Biochemist: The site on 2'-deoxynucleoside 5'-phosphate N-hydrolase 1 mixes charged side chains, greasy ones and exposed backbone. How does a nanobody cover the greasy parts without stranding polar groups away from water?

The target sequence is MKMIYMNIYIAHSTEFDYKKELYDLIRQSGFNLEHKFILPHENSDEKFSSKEFFKNGCDLVIAEISYASTGMGIELGWANMFDIPIVCIYKKGSVLSRSLEEVCGEMIEYDNDIENVINKLLVNF

The starting nanobody is QVQLVESGGGLVQVGGSLRLSCVVSGSISSKDDVGWYRQAPGKRREMVADIINGEFIEYAGSVKGRFTISRDNAKKTSYLQMNNVKPEDTGVYYCRLFSRDNYWGQGTQVTVSS

Predicted structure:
């Protein structure tokens, strides 16, 4: 028997249509119920308490880093300090900050297939 | 082996209340995550409420302020108190346990009628 469930935080910028491009894809995926996905803006406009979640509940952070975000950068810094694994995904052609190299344990490029990329990283994790 | 059994579903009028219970058989930890999910006809199963690591509680936006999740570790039971129910709350409600593995109950029907 393998331990296959995880509590997974999805970090991202608010500078794109993340509900359509990220949240809907995850919720409609075949892997949505194989793990617990925390989508921080799905259920409330209030700030999600990510620091507290990273302290004692989070198994993995998947960060969509195509768009710059101070808030996401702070969250990734917290996750890194709590030794939470961080996998970063980004759109082909994105210009990425070099500081992300210190917090992303893995950086994965995607084209138009973000669902497949997330599925593959979960299978390999 | 772990089994989850939901109870308390049924017919409830709009604006009414209903309390769902989920009894876990088998070995569990107070740190295991427990949750309630629901599936309406023609829709995907969605999260209603979770208790993560025994402490962090999350609600779906559509139920926040109306529903309350709780647990009784001594009875190995989780509860979903549903208040001020709406027609969109109609569906099959499943309890979920995140332990060493991912366990689901068989579901209990909740039908909200006007």
């Amino acid at each position: 028997m393998k331990m296959i469930y995880m509590n997974i935080y999805i970090a991202h910028s608010t500078e794109f249509d993340y509900k359509k491009e990220l949240y809907d894809l995850i919720r409609q995926s075949g892997f949505n119920l194989e793990h617990k996905f925390i989508l921080p803006h799905e259920n409330s406009d209030e700030k999600f308490s990510s620091k507290e979640f990273f302290k004692n509940g989070c198994d993995l952070v998947i960060a969509e880093i195509s768009y710059a975000s101070t808030g996401m950068g702070i969250e990734l810094g917290w996750a890194n300090m709590f030794d939470i694994p961080i996998v970063c995904i980004y759109k082909k052609g994105s210009v990425l900050s070099r500081s992300l190299e210190e917090v992303c344990g893995e950086m994965i490029e995607y084209d138009n297939d973000i669902e497949n990329v997330i599925n593959k990283l979960l299978v390999n994790f | 082996q772990v089994q989850l059994v939901e109870s308390g579903g049924g017919l409830v009028q709009v604006g009414g209340s209903l309390r769902l219970s989920c009894v876990v058989s088998g070995s569990i930890s107070s740190k295991d995550d427990v949750g309630w999910y629901r599936q309406a006809p023609g829709k995907r199963r969605e999260m209603v409420a979770d208790i993560i690591n025994g402490e962090f509680i999350e609600y779906a936006g559509s139920v926040k302020g109306r529903f309350t999740i709780s647990r009784d570790n001594a009875k190995k039971t989780s509860y979903l108190q549903m208040n001020n129910v709406k027609p969109e709350d109609t569906g099959v409600y499943y309890c979920r346990l995140f332990s060493r593995d991912n366990y689901w109950g068989q579901g209990t029907q909740v039908t909200v009628s006007s």

Structural biologist: That depends on which side chain meets which patch. Nothing here is measured in a lab; both structures and outcomes are computed. Numbering runs sequentially along each chain, without an antibody scheme. Every step swaps binder residues in the incumbent, the best design so far.

Biochemist: Is the target predicted to be bound less tightly after p.Arg96Leu + p.Ser99Tyr + p.Arg100Ile?

Structural biologist: Yes, far less tightly, with no reliable pose. In CDR3, Arg96 hydrogen-bonds to the backbone of target Leu33, which leucine's side chain cannot do. That may matter more than the glancing contacts of Ser99 and Arg100 with target Tyr5, but the swaps come together.

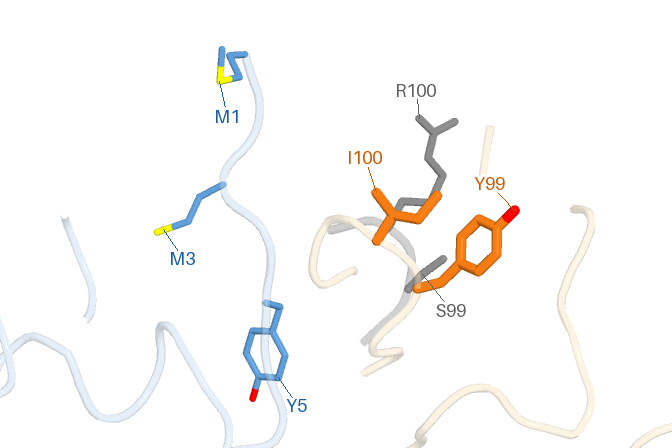
Swaps p.Arg100Ile and p.Ser99Tyr near target Met1, Met3 and Tyr5, with old side chains gray, new ones orange and target residues blue. Throughout, dashed lines are the polar contacts of just the one model drawn; some don't hold up in repeat predictions, and the text doesn't count them.

Biochemist: Would you estimate that p.Glu55Leu improves, impairs or maintains binding?

Structural biologist: It likely maintains it. Glu55 in CDR2 grazes target Asn56, whereas leucine rests against it, and binder Phe56 shifts from target Phe48 to Glu52. The extra packing apparently buys little, so the starting design stays.

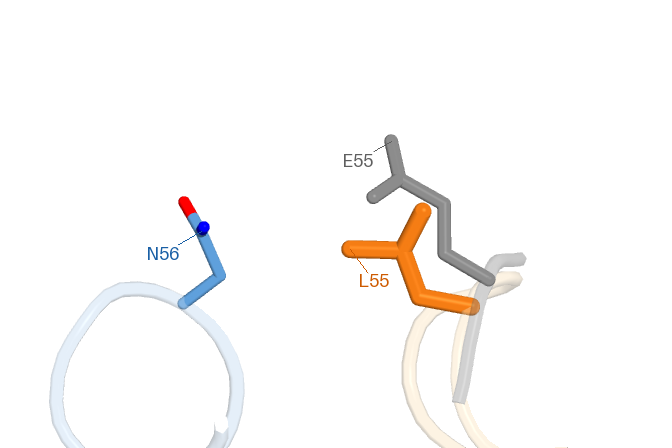
Swap p.Glu55Leu beside target Asn56.

Biochemist: Is the predicted effect of p.Asp33Ser + p.Asn53Gly + p.Ser99Pro on affinity positive, negative or null?

Structural biologist: Strongly negative, and no trustworthy pose emerges. Asp33 in CDR1 hydrogen-bonds to target Asn7, and Asn53 in CDR2 to the backbone of target Asn56. Serine may fall short, glycine has no side chain, and proline constrains CDR3. Any of these could contribute.

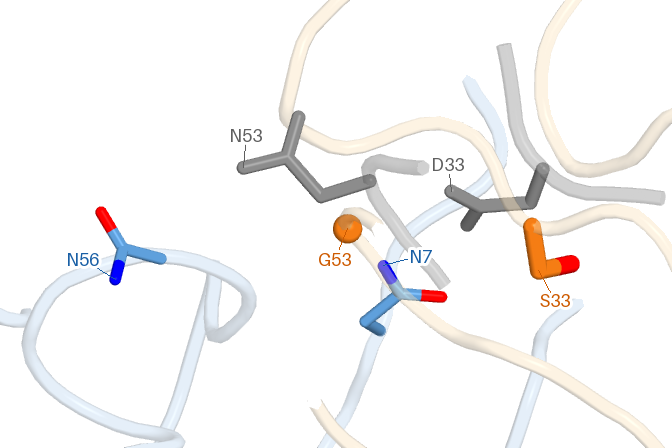
Swaps p.Asp33Ser and p.Asn53Gly near target Asn7 and Asn56.

Biochemist: Does p.Asp33Asn + p.Asp101Glu undermine the incumbent's predicted binding?

Structural biologist: No, it builds on it, and this becomes the incumbent. Asn33 keeps the hydrogen bond to target Asn7 while shedding a charge. In CDR3, Glu101 brushes target Tyr5, where aspartate had no lasting contact. CDR2 also resettles, with binder Asn53 against target Gly57 and binder Phe56 moving from target Phe48 to Glu52. A neutral amide may be cheaper to bury, though neither swap earns the credit alone.

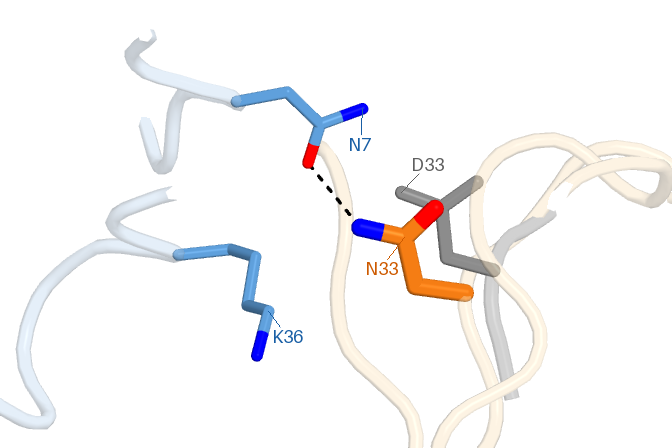
Swap p.Asp33Asn near target Asn7 and Lys36.

Biochemist: Should we expect a looser hold after p.Glu58Arg?

Structural biologist: Yes, a much looser one, without a dependable pose. Glu58 in CDR2 forms a salt bridge with target Lys36, although it also lies near target Glu42. Arginine might suit that acid, but it replaces the bridge with a positive charge facing lysine. I infer that Lys36 matters more.

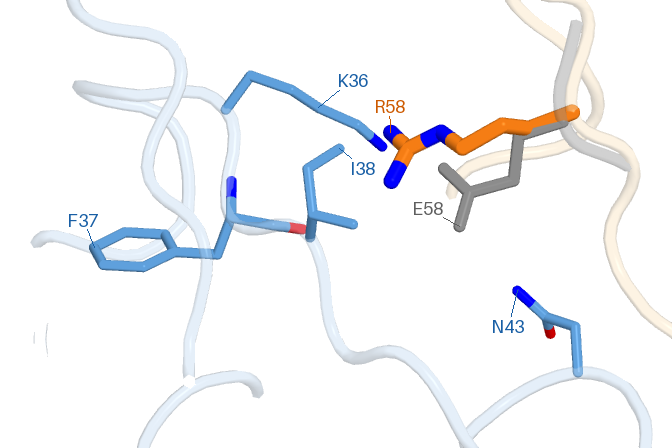
Swap p.Glu58Arg laid onto the earlier design's pose, near target Lys36, Phe37, Ile38 and Asn43.

Biochemist: What is your estimate for p.Asp50Asn + p.Arg100Asn?

Structural biologist: It likely impairs binding severely, and the pose becomes uncertain. Asp50 in CDR2 also bridges to target Lys36, and asparagine keeps its shape but loses its charge. Arg100 bonds to target Tyr5 backbone to backbone, which asparagine could also do. That makes position 50 the likelier cause.

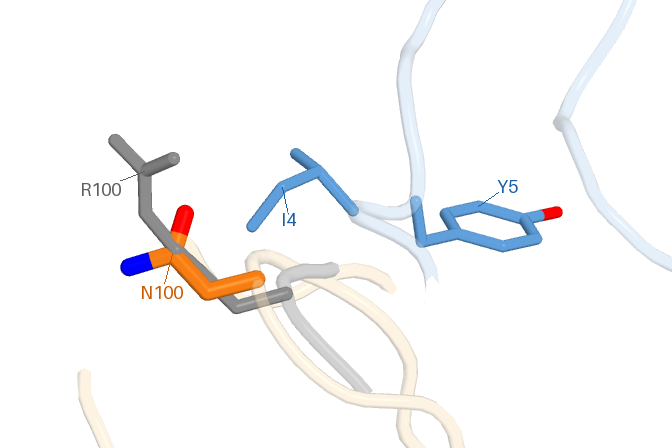
Swap p.Arg100Asn near target Ile4 and Tyr5.

Biochemist: Which way does p.Asn33Asp + p.Asn53Gly move predicted affinity?

Structural biologist: Downward. Asp33 still bonds to target Asn7, but Gly53 gives up asparagine's bond to the backbone of target Asn56 and its packing on Gly57. Binder Arg100 also loses its backbone bond to target Tyr5. Fresh packing by binder Ile52 and Phe56 apparently fails to compensate. The restored charge or a floppier CDR2 could be responsible.

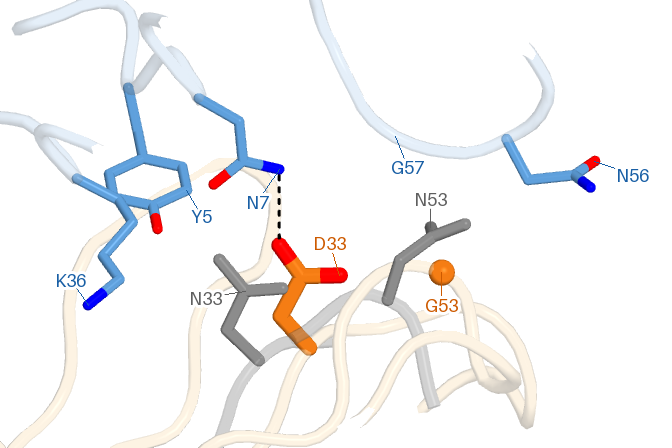
Swaps p.Asn33Asp and p.Asn53Gly near target Tyr5, Asn7, Lys36, Asn56 and Gly57.

Biochemist: Does p.Asp50Leu + p.Phe56Tyr undercut what the incumbent does well?

Structural biologist: Yes, predicted binding falls sharply, with no credible pose. Leucine cannot replace Asp50's salt bridge to target Lys36. Tyrosine adds a hydroxyl to the ring that lies against target Glu52 and Phe53. I suspect the lost charge again, although position 50 never changes alone.

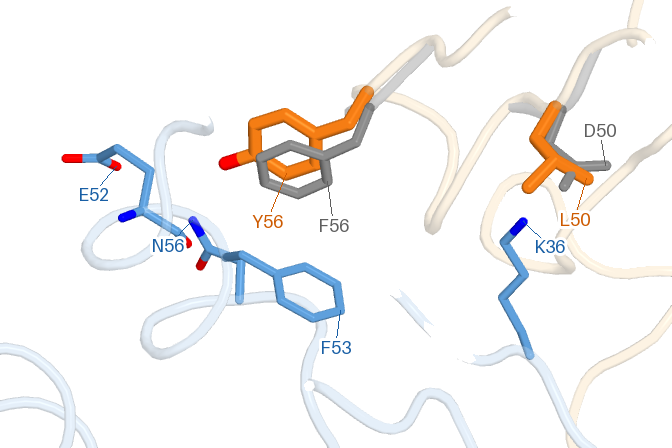
Swaps p.Asp50Leu and p.Phe56Tyr laid onto the earlier design's pose, near target Lys36, Glu52, Phe53 and Asn56.

Biochemist: Will modelled binding be less tight after p.Glu58Tyr + p.Asn102Asp?

Structural biologist: Yes, less tight. Tyr58 lies against target Ile38 and Phe48 but forfeits the Lys36 bridge. In CDR3, Asn102 packs against target Tyr5 and bonds to the backbone of Leu33, while aspartate, lacking a side-chain donor, merely skims Leu33. Binder Arg100's backbone bond goes too. New hydrophobic contact seems not to repay these polar losses.

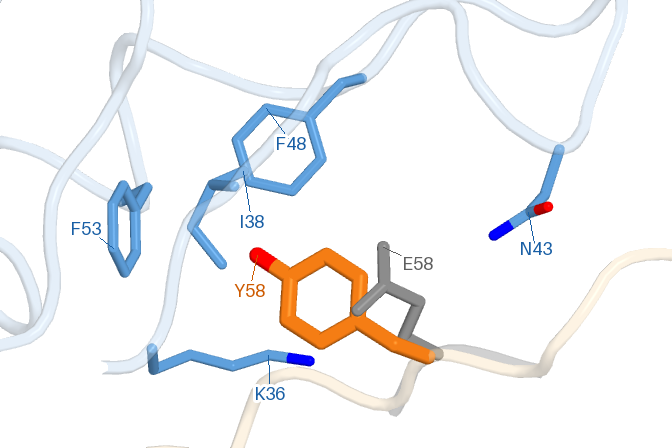
Swap p.Glu58Tyr near target Lys36, Ile38, Asn43, Phe48 and Phe53.

Biochemist: Would p.Phe98Met improve, impair or maintain binding?

Structural biologist: It likely improves it greatly, giving a new incumbent. Phe98 in CDR3 leans on target Tyr5 and Lys36, and methionine keeps the Tyr5 contact. Binder Asp50 now packs against Lys36, and binder Asn102 gains a bond to the backbone of target Glu34. This swap stands alone, so it earns the credit. A slim, flexible chain may let its neighbors settle better than a rigid ring does.

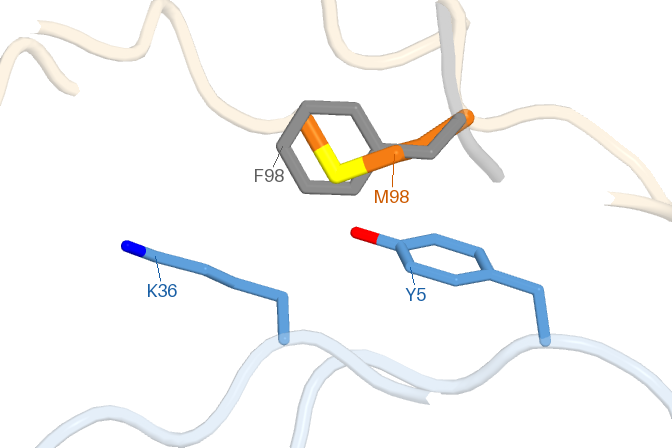
Swap p.Phe98Met near target Tyr5 and Lys36.

Biochemist: Is the computed effect of p.Glu55Asn + p.Met98Val positive, negative or null?

Structural biologist: Strongly negative. Asn55 loses a faint touch on target Asn56. Val98 still meets target Tyr5, and binder Arg96 gains contact there, but the bonds from binder Arg100 and Asn102 to the backbones of target Tyr5 and Glu34 disappear. Since position 55 tolerates leucine, I suspect the short, branched valine.

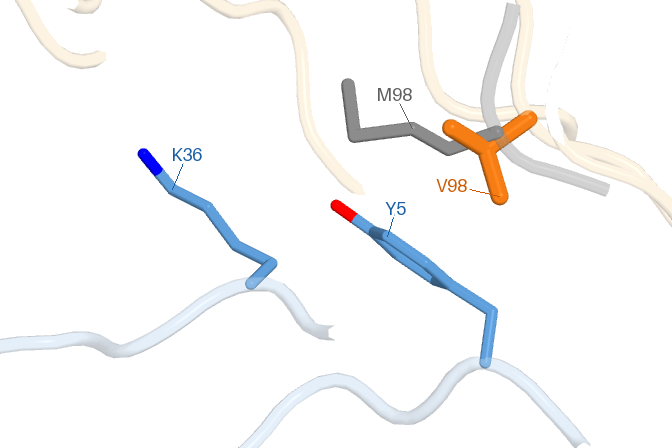
Swap p.Met98Val near target Tyr5 and Lys36.

Biochemist: Does p.Ile52Ser undermine the incumbent's expected grip?

Structural biologist: Yes, severely, and the binder finds no convincing pose. Ile52 in CDR2 packs against target Lys36, whose long stem is hydrocarbon. Small, polar serine probably leaves that stem uncovered, even though both acidic partners remain in the sequence.

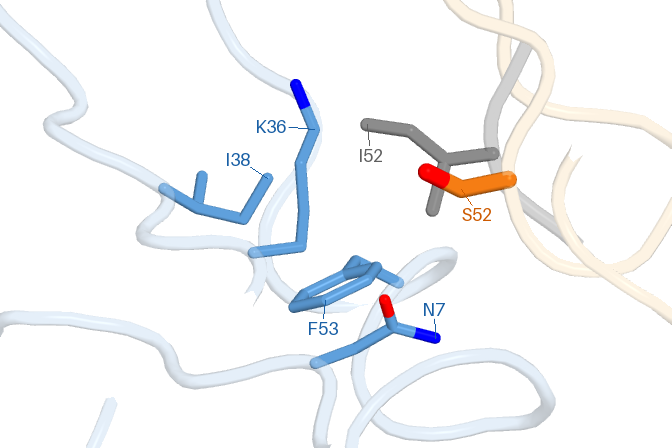
Swap p.Ile52Ser near target Asn7, Lys36, Ile38 and Phe53.

Biochemist: Do you expect weaker binding after p.Asn33Ser + p.Arg100Tyr?

Structural biologist: Yes, weaker. In the incumbent, Asn33 hydrogen-bonds to target Tyr5 and Asn7, and serine only grazes them. Tyr100 keeps the backbone bond to Tyr5 and adds packing against target Ile4. With position 100 retaining its contact, serine's shorter reach is the more plausible cause.

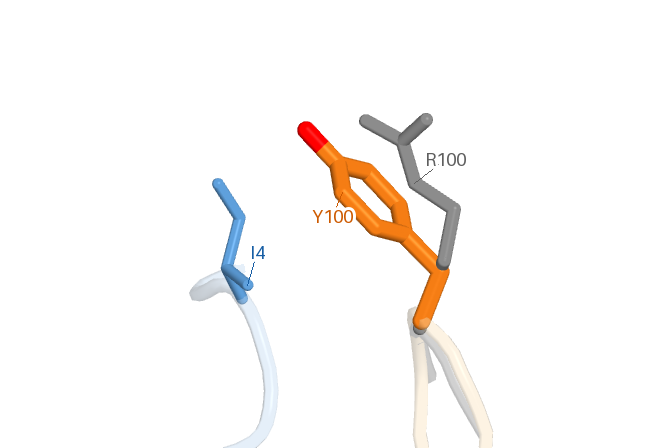
Swap p.Arg100Tyr beside target Ile4.

Biochemist: How would you estimate p.Asn33Ile + p.Glu58His + p.Ser99Ala?

Structural biologist: It likely impairs binding heavily, leaving the pose unresolved. Isoleucine cannot make Asn33's hydrogen bonds, and histidine lacks the negative charge that Glu58 offers target Lys36. Ser99 only brushes target Tyr5, so alanine is less suspect, but the effects cannot be separated.

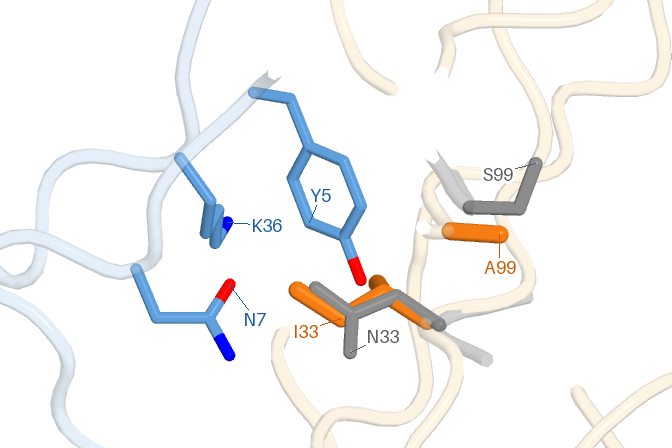
Swaps p.Asn33Ile and p.Ser99Ala near target Tyr5, Asn7 and Lys36.

Biochemist: What sign does the predicted effect of p.Ile52Val + p.Asn53Ala + p.Arg100Gly take?

Structural biologist: Positive, and this becomes the incumbent. Val52 keeps isoleucine's contact with target Lys36 and also nestles against Asn7 and Phe53. Ala53 trades packing on target Gly57 for light touches, and Gly100 loses the backbone bond to target Tyr5. Trimming bulk while keeping position 52 hydrophobic may let CDR2 sit closer, but the credit belongs to the set.

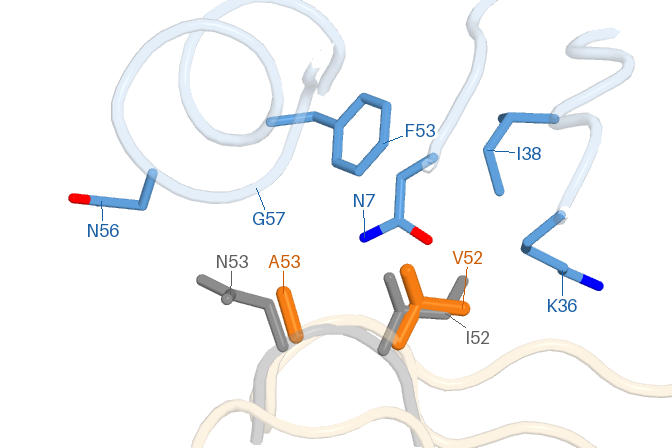
Swaps p.Ile52Val and p.Asn53Ala near target Asn7, Lys36, Ile38, Phe53, Asn56 and Gly57.

Biochemist: Does p.Lys31Asn + p.Gly100Asn erode the incumbent's predicted binding?

Structural biologist: No, it keeps pace, and the incumbent stays. Position 31 in CDR1 has no persistent target contact either way. Asn100, like glycine, only skims target Met3 and Tyr5, while binder Met98 gains packing on target His35. Asparagine's harmlessness here supports suspecting p.Asp50Asn in the earlier pair.

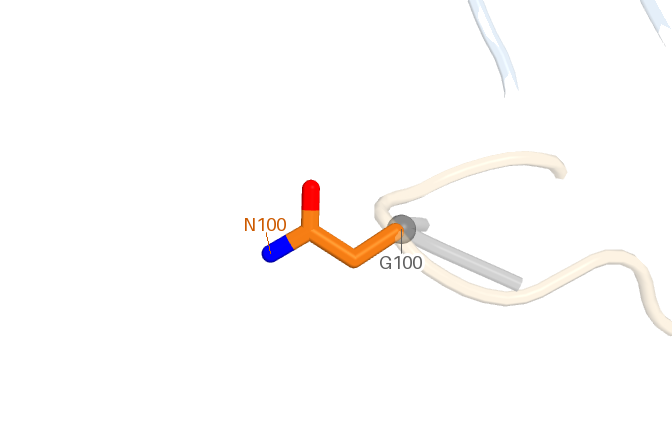
Swap p.Gly100Asn, with no target residue close enough to be drawn.

Biochemist: Which design comes out best overall?

Structural biologist: The one carrying p.Asp33Asn + p.Ile52Val + p.Asn53Ala + p.Phe98Met + p.Arg100Gly + p.Asp101Glu. It is predicted to bind far better than the start, with a confidently modelled interface.

Its sequence is QVQLVESGGGLVQVGGSLRLSCVVSGSISSKDNVGWYRQAPGKRREMVADIVAGEFIEYAGSVKGRFTISRDNAKKTSYLQMNNVKPEDTGVYYCRLMSGENYWGQGTQVTVSS

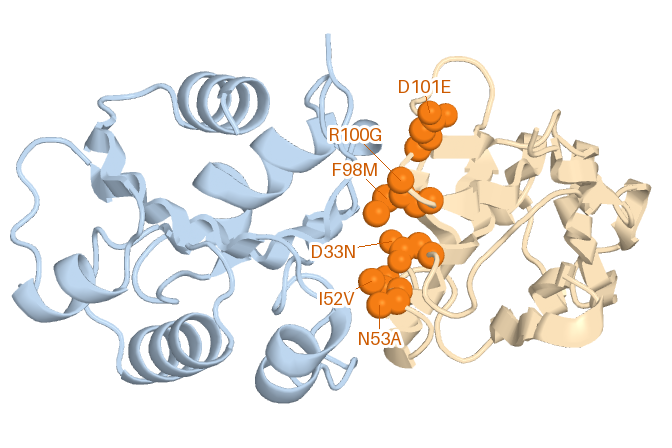
The whole final complex, with the target pale blue, the binder pale orange and side chains that differ from the start as orange spheres.

Biochemist: So what does this target want from a binder?

Structural biologist: The predictions favor surrounding target Lys36, with binder Asp50 and Glu58 for its charge and hydrophobic Val52 and Met98 along its side. Flexible Met98 also covers target Tyr5, and binder Phe56 lies against target Glu52 and Phe53. They favor an amide at binder position 33 for target Asn7, and donors at 96 and 102 for the backbone of target Leu33. Framework Tyr37, Arg45 and Trp104 pack around that leucine, though no step probes them. Binder positions 31, 55 and 100 look more forgiving.

The predictions argue against a positive charge at binder position 58 or a small polar residue at 52. Less certainly, because the swaps come in groups, they disfavor removing either acid, valine at 98, glycine at 53, and trading hydrogen bonds at 33, 96 or 102 for side chains that cannot make them.